Substitutions in a minibinder against a cyanobacterial DUF2442 protein

The target is a DUF2442 domain-containing protein from Cyanophyceae.

Target sequence: MTTLTLETEPLALQVSVTDKNLIVDLVDGRSLIVPLSWYPRLLQASQKERQNWQLLGDGYAIEWVDLDEHIGIEGLLAGRKSGESNNSFERWLATRGTSSQNEQAKNSNVADS

Starting binder: DRAFYRDATRLHLRYFRDYVPLTYPQAQGVHRLFRSIMKNPRLRESFKRDFEEVFGRGGGDPLDLFGEVLERFFRENPEAYRRYLAILAEQ

Predicted starting complex, target first:
């Protein structure tokens, strides 16, 4: 079994979320494209929530605070999907149904700017 | 300062990925705990002081050193430790 050594730090530069894919452009010029279905919270999210991301550790990971989700780039390169159980996801959905309506209304004006 | 925040963020993410097997909700909870620590000036300064003291001596495996920072921080801040233990008890 061979362990790969990374020649560059795999750091995120920017993120795009389409209906089918999570797209992460890396600082070194590569882009990662993975199915959005790997991350059920992102799949469930509104367009505004998908766009409200920020980099952690200067690109070591990506956080969507509205979704309580973060994704590490090393894990993404390794093909790591969401490990969320159905129970955890259903709990999040229940909480989201009450809070998400109010948060989406607040965030819509900020996102338009 | 900025280098502290960047390095502490990277190390906490690596530590709880590689050294501590966590379920998804446990990992999210630990991340939320870390962010709450960094947003609280008293807790952030406590963490930063331990971080700088441990890493300032130089040498050693960064993840082992980060574990030492966590041990010192939680000893000094038992309420944060109780939150950490509650997160680990989640399914």
């Amino acid at each position: 079994m061979t362990t790969l050594t990374l020649e560059t730090e795999p750091l995120a530069l920017q993120v795009s979320v389409t209906d089918k894919n999570l797209i992460v452009d890396l600082v070194d010029g590569r882009s990662l494209i993975v199915p959005l279905s790997w991350y059920p919270r992102l799949l469930q999210a509104s367009q505004k929530e998908r766009q409200n991301w920020q980099l952690l550790g200067d690109g070591y990971a990506i956080e969507w605070v509205d979704l309580d989700e973060h994704i590490g780039i090393e894990g993404l390169l390794a093909g790591r999907k969401s490990g969320e159980s159905n129970n955890s996801f259903e709990r999040w959905l229940a909480t989201r149904g009450t809070s998400s309506q109010n948060e989406q209304a607040k965030n819509s004006n900020v996102a338009d700017s | 300062d900025r280098a502290f925040y960047r390095d502490a963020t990277r190390l906490h993410l690596r530590y709880f990925r590689d050294y501590v097997p966590l379920t998804y909700p446990q990992a999210q909870g630990v991340h939320r705990l870390f962010r709450s620590i960094m947003k609280n000036p008293r807790l952030r300064e406590s963490f930063k002081r331990d971080f700088e003291e441990v890493f300032g001596r130089g040498g050693g495996d960064p993840l082992d050193l980060f574990g030492e920072v966590l041990e010192r921080f939680f000893r000094e801040n038992p309420e944060a430790y109780r939150r950490y233990l509650a997160i680990l008890a989640e399914q």

Every structure and binding outcome here is a computed prediction, with no affinity measurement behind it.

1. With the starting binder as the reference, what does Y24E do? Result: Predicted affinity falls sharply. The binder's Tyr24, on helix 2, hydrogen-bonds to the target's Glu69 and lies against Glu69, Gly83 and Glu84. The mutant has no reliable pose, but glutamate plausibly suffers from losing the ring and bringing negative charge to an acidic patch.

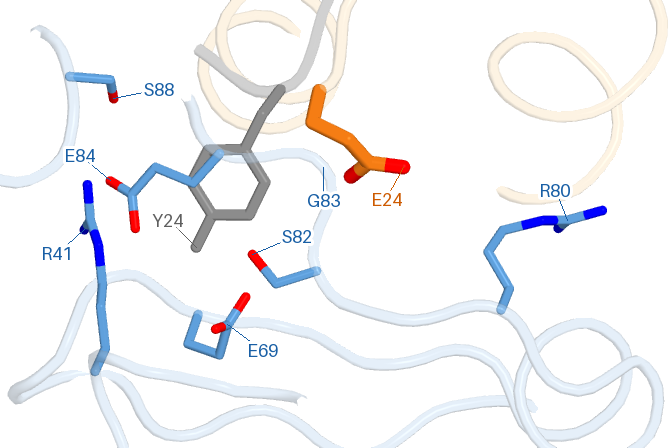
Y24E overlaid on the reference pose near Glu69, Gly83 and Glu84, with the old side chain gray, the new one orange and target residues blue. The close-ups each come from a single predicted structure, whose polar contacts are dashed; the discussion ignores those that don't recur across predictions.

2. What about Y24D together with H31F? Result: The mutant is expected to be a much weaker binder, and it cannot be placed with confidence. Aspartate may share glutamate's difficulty, while phenylalanine cannot reproduce the hydrogen bond from the binder's His31 to the target's Glu63. Either substitution could contribute.

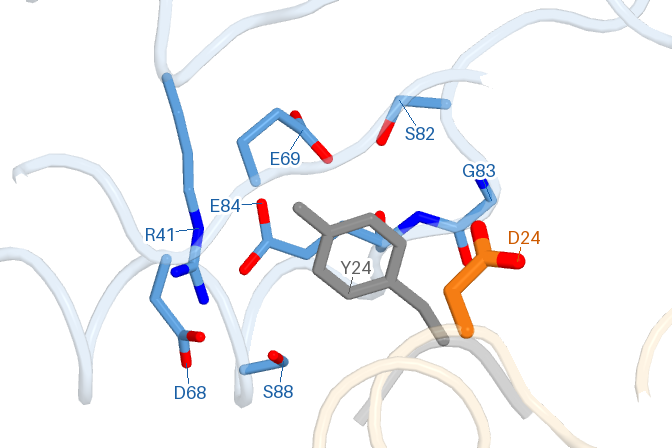
Y24D overlaid on the reference pose near the target's Glu69, Gly83 and Glu84.

3. How does H31R fare? Result: Predicted affinity rises, and this mutant becomes the reference. Arg31, on helix 2, keeps histidine's packing against the target's His70, reaches Leu56 and replaces the hydrogen bond to Glu63 with a salt bridge. Its length and positive charge seem to suit this site, although the binder's Arg35 stops packing against Glu63.

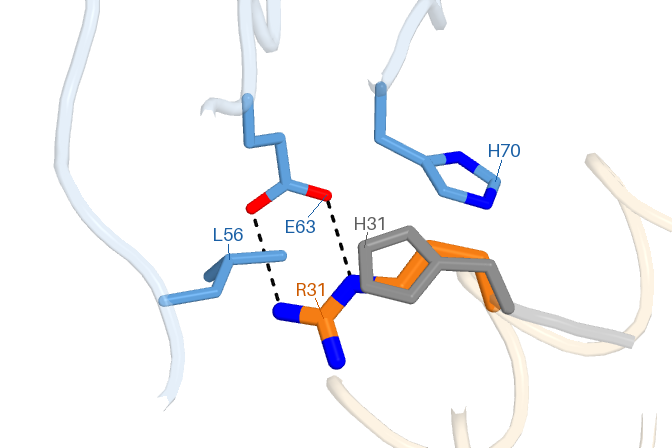
H31R with the target's Leu56, Glu63 and His70.

4. What happens with R14F and Y24F? Result: A large drop in affinity is predicted, and the reference stands. The pose shifts, and position 14 on helix 1 trades contact with the target's Tyr60 for Glu74. Phe24 still rests on the target's Arg41 and Glu84, but lacks the hydroxyl that bonded to Arg41 and Glu69 in the reference. That loss may matter, though it is not tested separately.

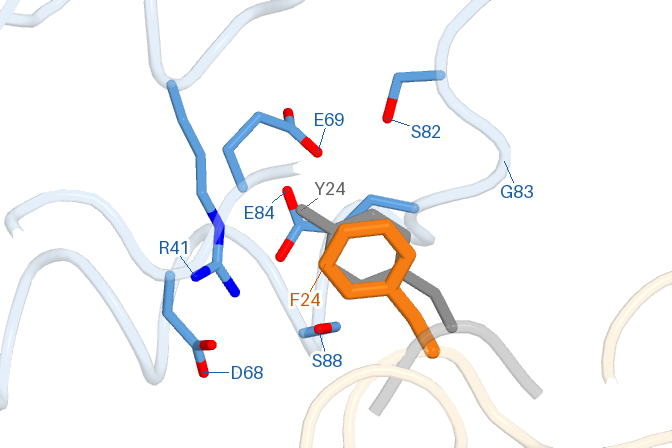
Y24F with the target's Arg41, Glu69 and Glu84.

5. What follows from pairing R31F with G56A? Result: A much weaker binder is expected. Phe31 packs against the target's Leu56, Glu63 and His70, but the salt bridge to Glu63 is gone and the binder shifts. Position 56, on helix 3, has no lasting target contact in either form. The lost charge is a likely cause, although replacing glycine could also disturb the binder's fold.

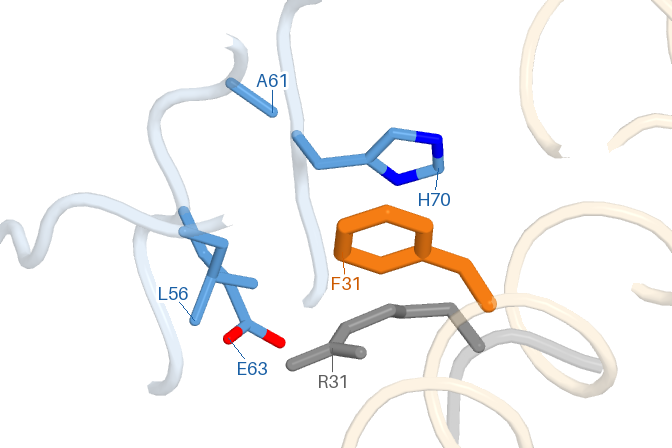
R31F with the target's Leu56, Glu63 and His70.

6. How do R17Y and R32K compare with the reference? Result: Predicted affinity is far lower. On helix 1, Tyr17 gives up arginine's salt bridge to the target's Glu74 and instead packs and hydrogen-bonds with His70. On helix 2, Lys32 preserves the salt bridge to the target's Asp68. Position 17 is therefore the more obvious suspect, but the effects are not separated.

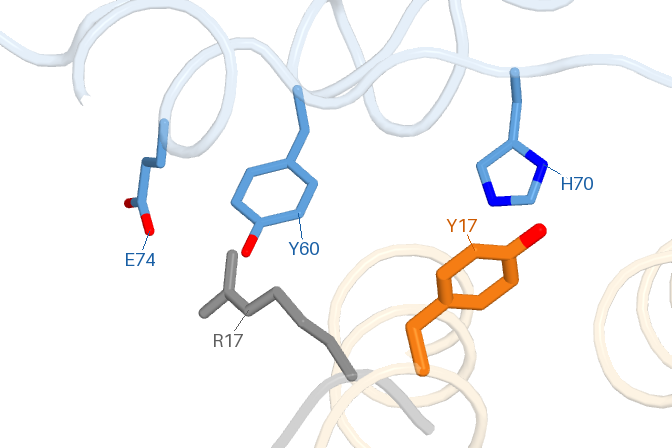
R17Y with the target's Tyr60, His70 and Glu74.

7. What is the effect of L13F with Q91V? Result: The mutant is expected to bind far more weakly. Leu13, on helix 1, sits against the target's Leu56 and Tyr60, whereas Phe13 meets Ala61, His70 and Gly72 in a shifted pose. The binder's Arg31 also loses the target's Leu56. The binder's last residue only grazes the target's Arg91 before and after, so a poor fit of the ring seems the likelier explanation.

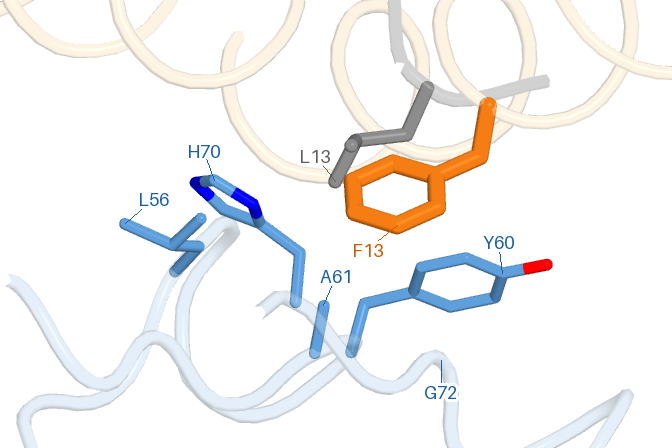
L13F with the target's Leu56, Tyr60, Ala61, His70 and Gly72.

8. What do Q28R and K39R do together? Result: A stronger binder is expected, and both substitutions enter the reference. On helix 2, Gln28 packs against the target's Asp68. Arg28 keeps that contact, adds a salt bridge to Glu69, and lies against His70 while hydrogen-bonding to its backbone. Position 39 holds no steady contact either way. Arg28 probably supplies the gain, though neither substitution is made alone.

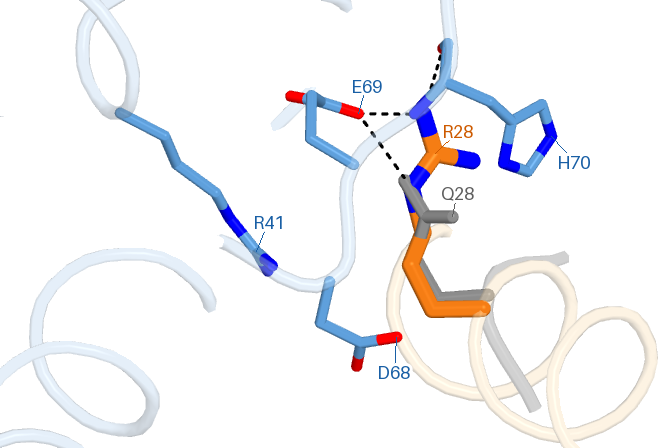
Q28R with the target's Asp68, Glu69 and His70.

9. What happens when Y24F is combined with R32K? Result: Predicted affinity falls steeply. Phe24 stays against the target's Gly83 and Glu84 but cannot hydrogen-bond to Glu69, and the binder's Arg28 switches its backbone partner from His70 to Asp68. Lys32 retains arginine's packing and salt bridge with Asp68. The missing hydroxyl is again suspect, but R32K also appeared in mutant 6 and cannot be cleared.

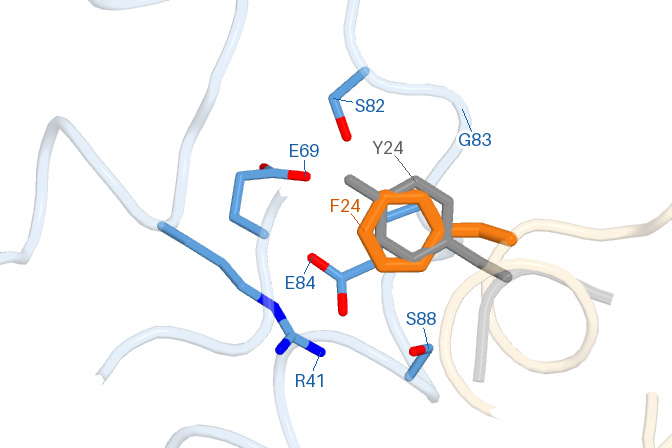
Y24F with the target's Glu69, Gly83 and Glu84.

10. How does Y24K fare on its own? Result: It is expected to be a much weaker binder. The binder adopts a different pose, in which Lys24 has no persistent target contact. Neither an acid nor a base has replaced Tyr24 successfully, which suggests that the site needs tyrosine's shape and hydrogen bonding more than any charge.

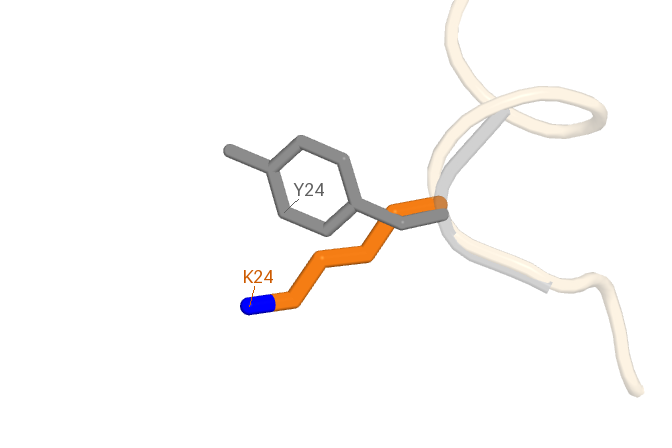
Y24K with the two binders overlaid and no target residue near enough to be drawn.

11. What does P25A do? Result: Predicted affinity is essentially unchanged, so the reference keeps proline. Pro25, on helix 2, rests against the target's Ser88, while Ala25 only brushes Ser88 and Arg91. This contact appears to contribute little.

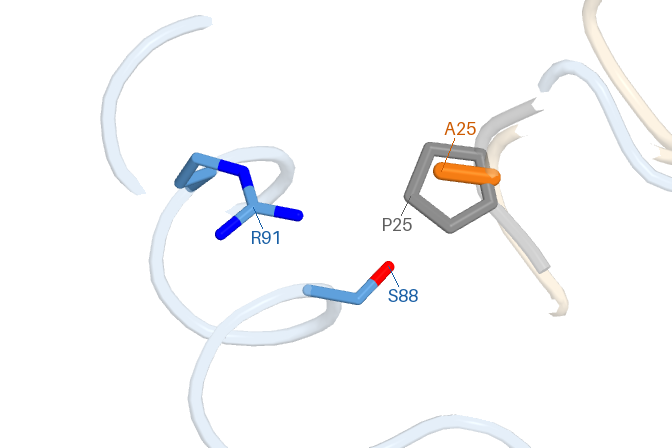
P25A with the target's Ser88 and Arg91.

12. And L13I with Y24R? Result: A far weaker binder is predicted. The pose shifts, and neither new side chain stays in contact with the target. Position 13 loses the target's Leu56 and Tyr60, and position 24 loses Glu69, Gly83 and Glu84. Arginine may misfit as lysine seems to, so the cost of isoleucine's different branching remains unknown.

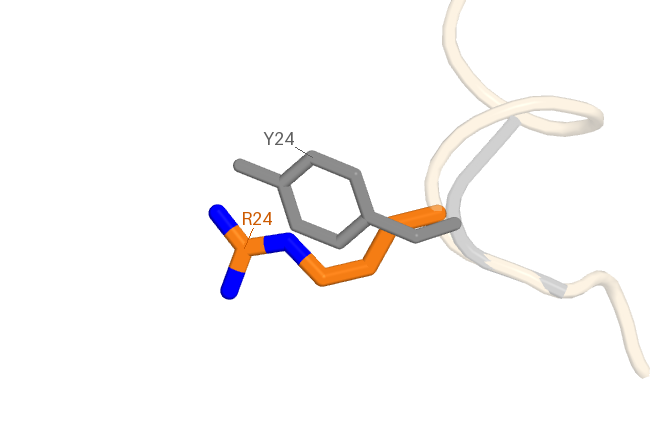
Y24R with the two binders overlaid and no target residue within drawing range.

13. What comes of R2S and R6M, near the start of helix 1? Result: Predicted affinity falls. Ser2 loses arginine's salt bridge to the target's Asp58, while Met6 keeps the packing against Gly57 and Asp58. The binder's Arg10 also loses its salt bridge to Glu9. New contacts with the target's Leu4 and Leu6 apparently do not make up for removing positive charge beside these acids.

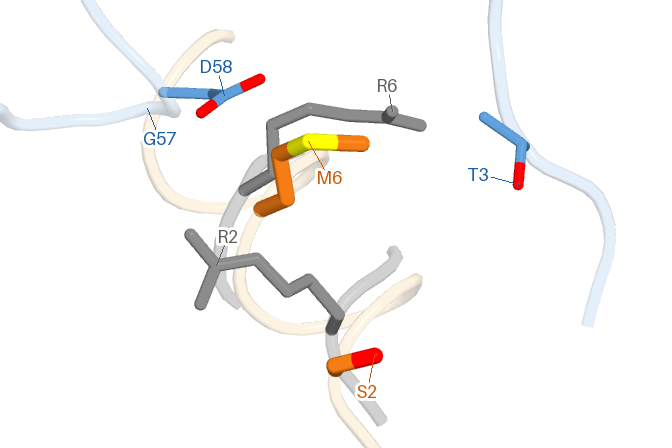
R2S and R6M with the target's Thr3, Gly57 and Asp58.

14. How does R2G behave alongside R28L? Result: The mutant is expected to be a far weaker binder, with no dependable pose. Glycine and leucine cannot form the salt bridges that Arg2 and Arg28 make with the target's Asp58 and Glu69, respectively. Both losses could contribute.

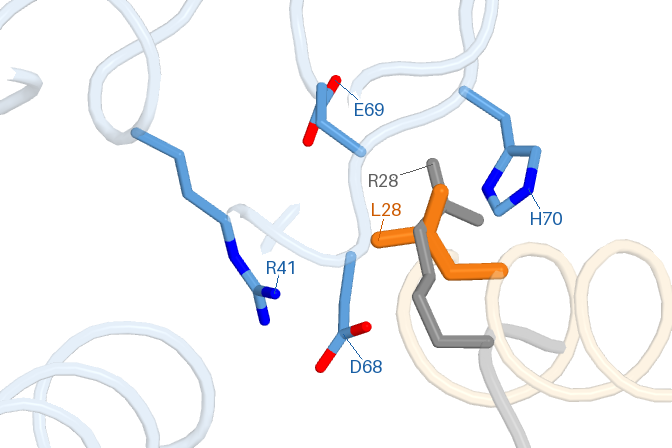
R28L with the target's Asp68, Glu69 and His70.

15. What about H12E with A27R? Result: Predicted affinity rises, and the pair is carried into the reference. Position 12, on helix 1, has no steady target contact before or after, and position 27, on helix 2, only skims the target's His70 in both forms. The binder's Arg31 gains packing against Glu63, but the contacts do not really explain the improvement or show which substitution causes it.

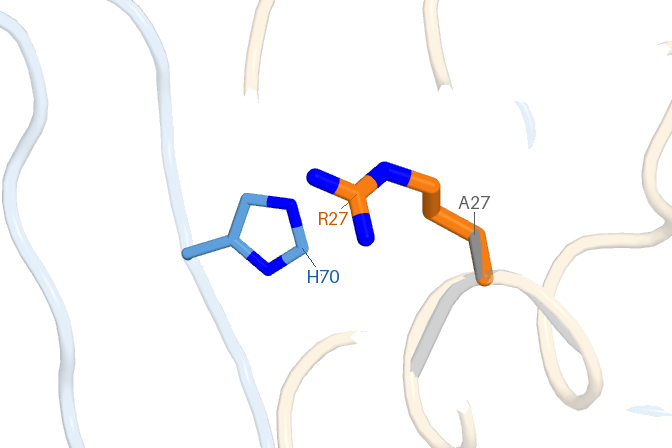
A27R with the target's His70.

16. What does R10V change? Result: Predicted affinity stays about level, and the reference retains Arg10. Val10, on helix 1, still packs against the target's Gly57 and Tyr60, but loses the salt bridge to Glu9 and the hydrogen bond to the Gly57 backbone. Those bonds may be dispensable, or a new salt bridge from the binder's Arg6 to Asp58 may offset their loss.

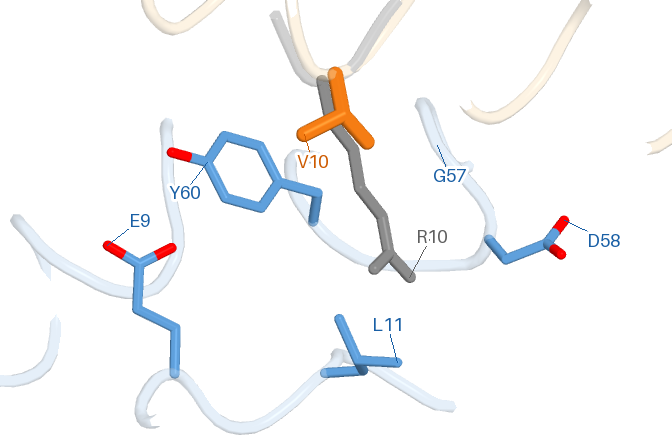
R10V with the target's Glu9, Gly57 and Tyr60.

17. How does R28I fare? Result: Predicted affinity drops greatly. Ile28 keeps only the packing against the target's Asp68, losing Glu69 and His70, and the binder's Tyr24 and Arg32 also lose contacts. This single substitution supports the inference that position 28 benefits from a long, charged hydrogen-bond donor.

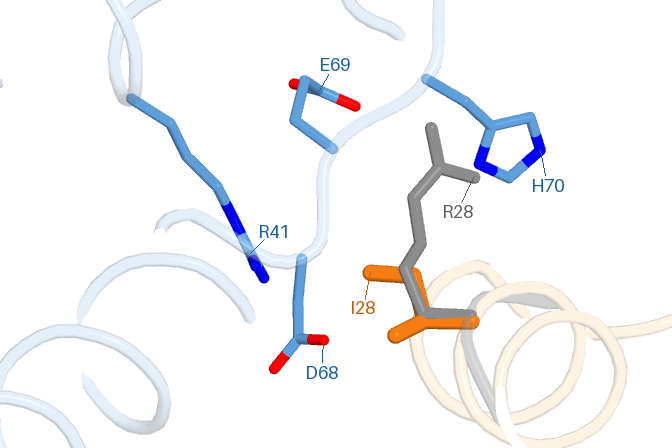
R28I with the target's Asp68, Glu69 and His70.

The best design is mutant 15, which carries H12E, A27R, Q28R, H31R and K39R. It has a confidently modelled interface and is expected to be a much stronger binder than the starting design.

Final binder: DRAFYRDATRLELRYFRDYVPLTYPQRRGVRRLFRSIMRNPRLRESFKRDFEEVFGRGGGDPLDLFGEVLERFFRENPEAYRRYLAILAEQ

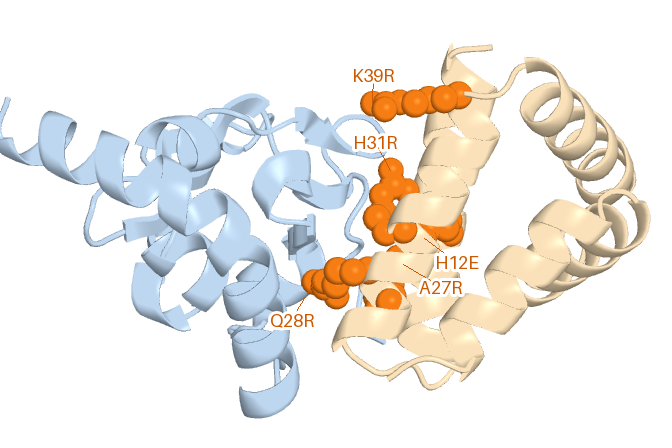
The final complex, with the target pale blue, the binder pale orange and the side chains that differ from the start as orange spheres.

The predictions favor a binder that lays positive side chains along this target's acidic surface. On helix 2, they favor arginine at 28 for the target's Glu69 and His70, and at 31 for Glu63, with Arg32 and Arg35 also pairing with Asp68 and Glu63. Position 24 does best as tyrosine, with its ring against the target's Gly83 and Glu84 and its hydroxyl available to Glu69.

On helix 1, the favored arrangement keeps Leu13 against the target's Leu56 and Tyr60, Arg17 at Glu74, and Arg2 and Arg6 near Asp58, although these were only tested in paired substitutions. Valine at 10 and alanine at 25 are tolerated. The predictions argue against either charge at 24 and hydrophobic replacements at 28 and, less conclusively, against phenylalanine at 13, 14, 24 or 31.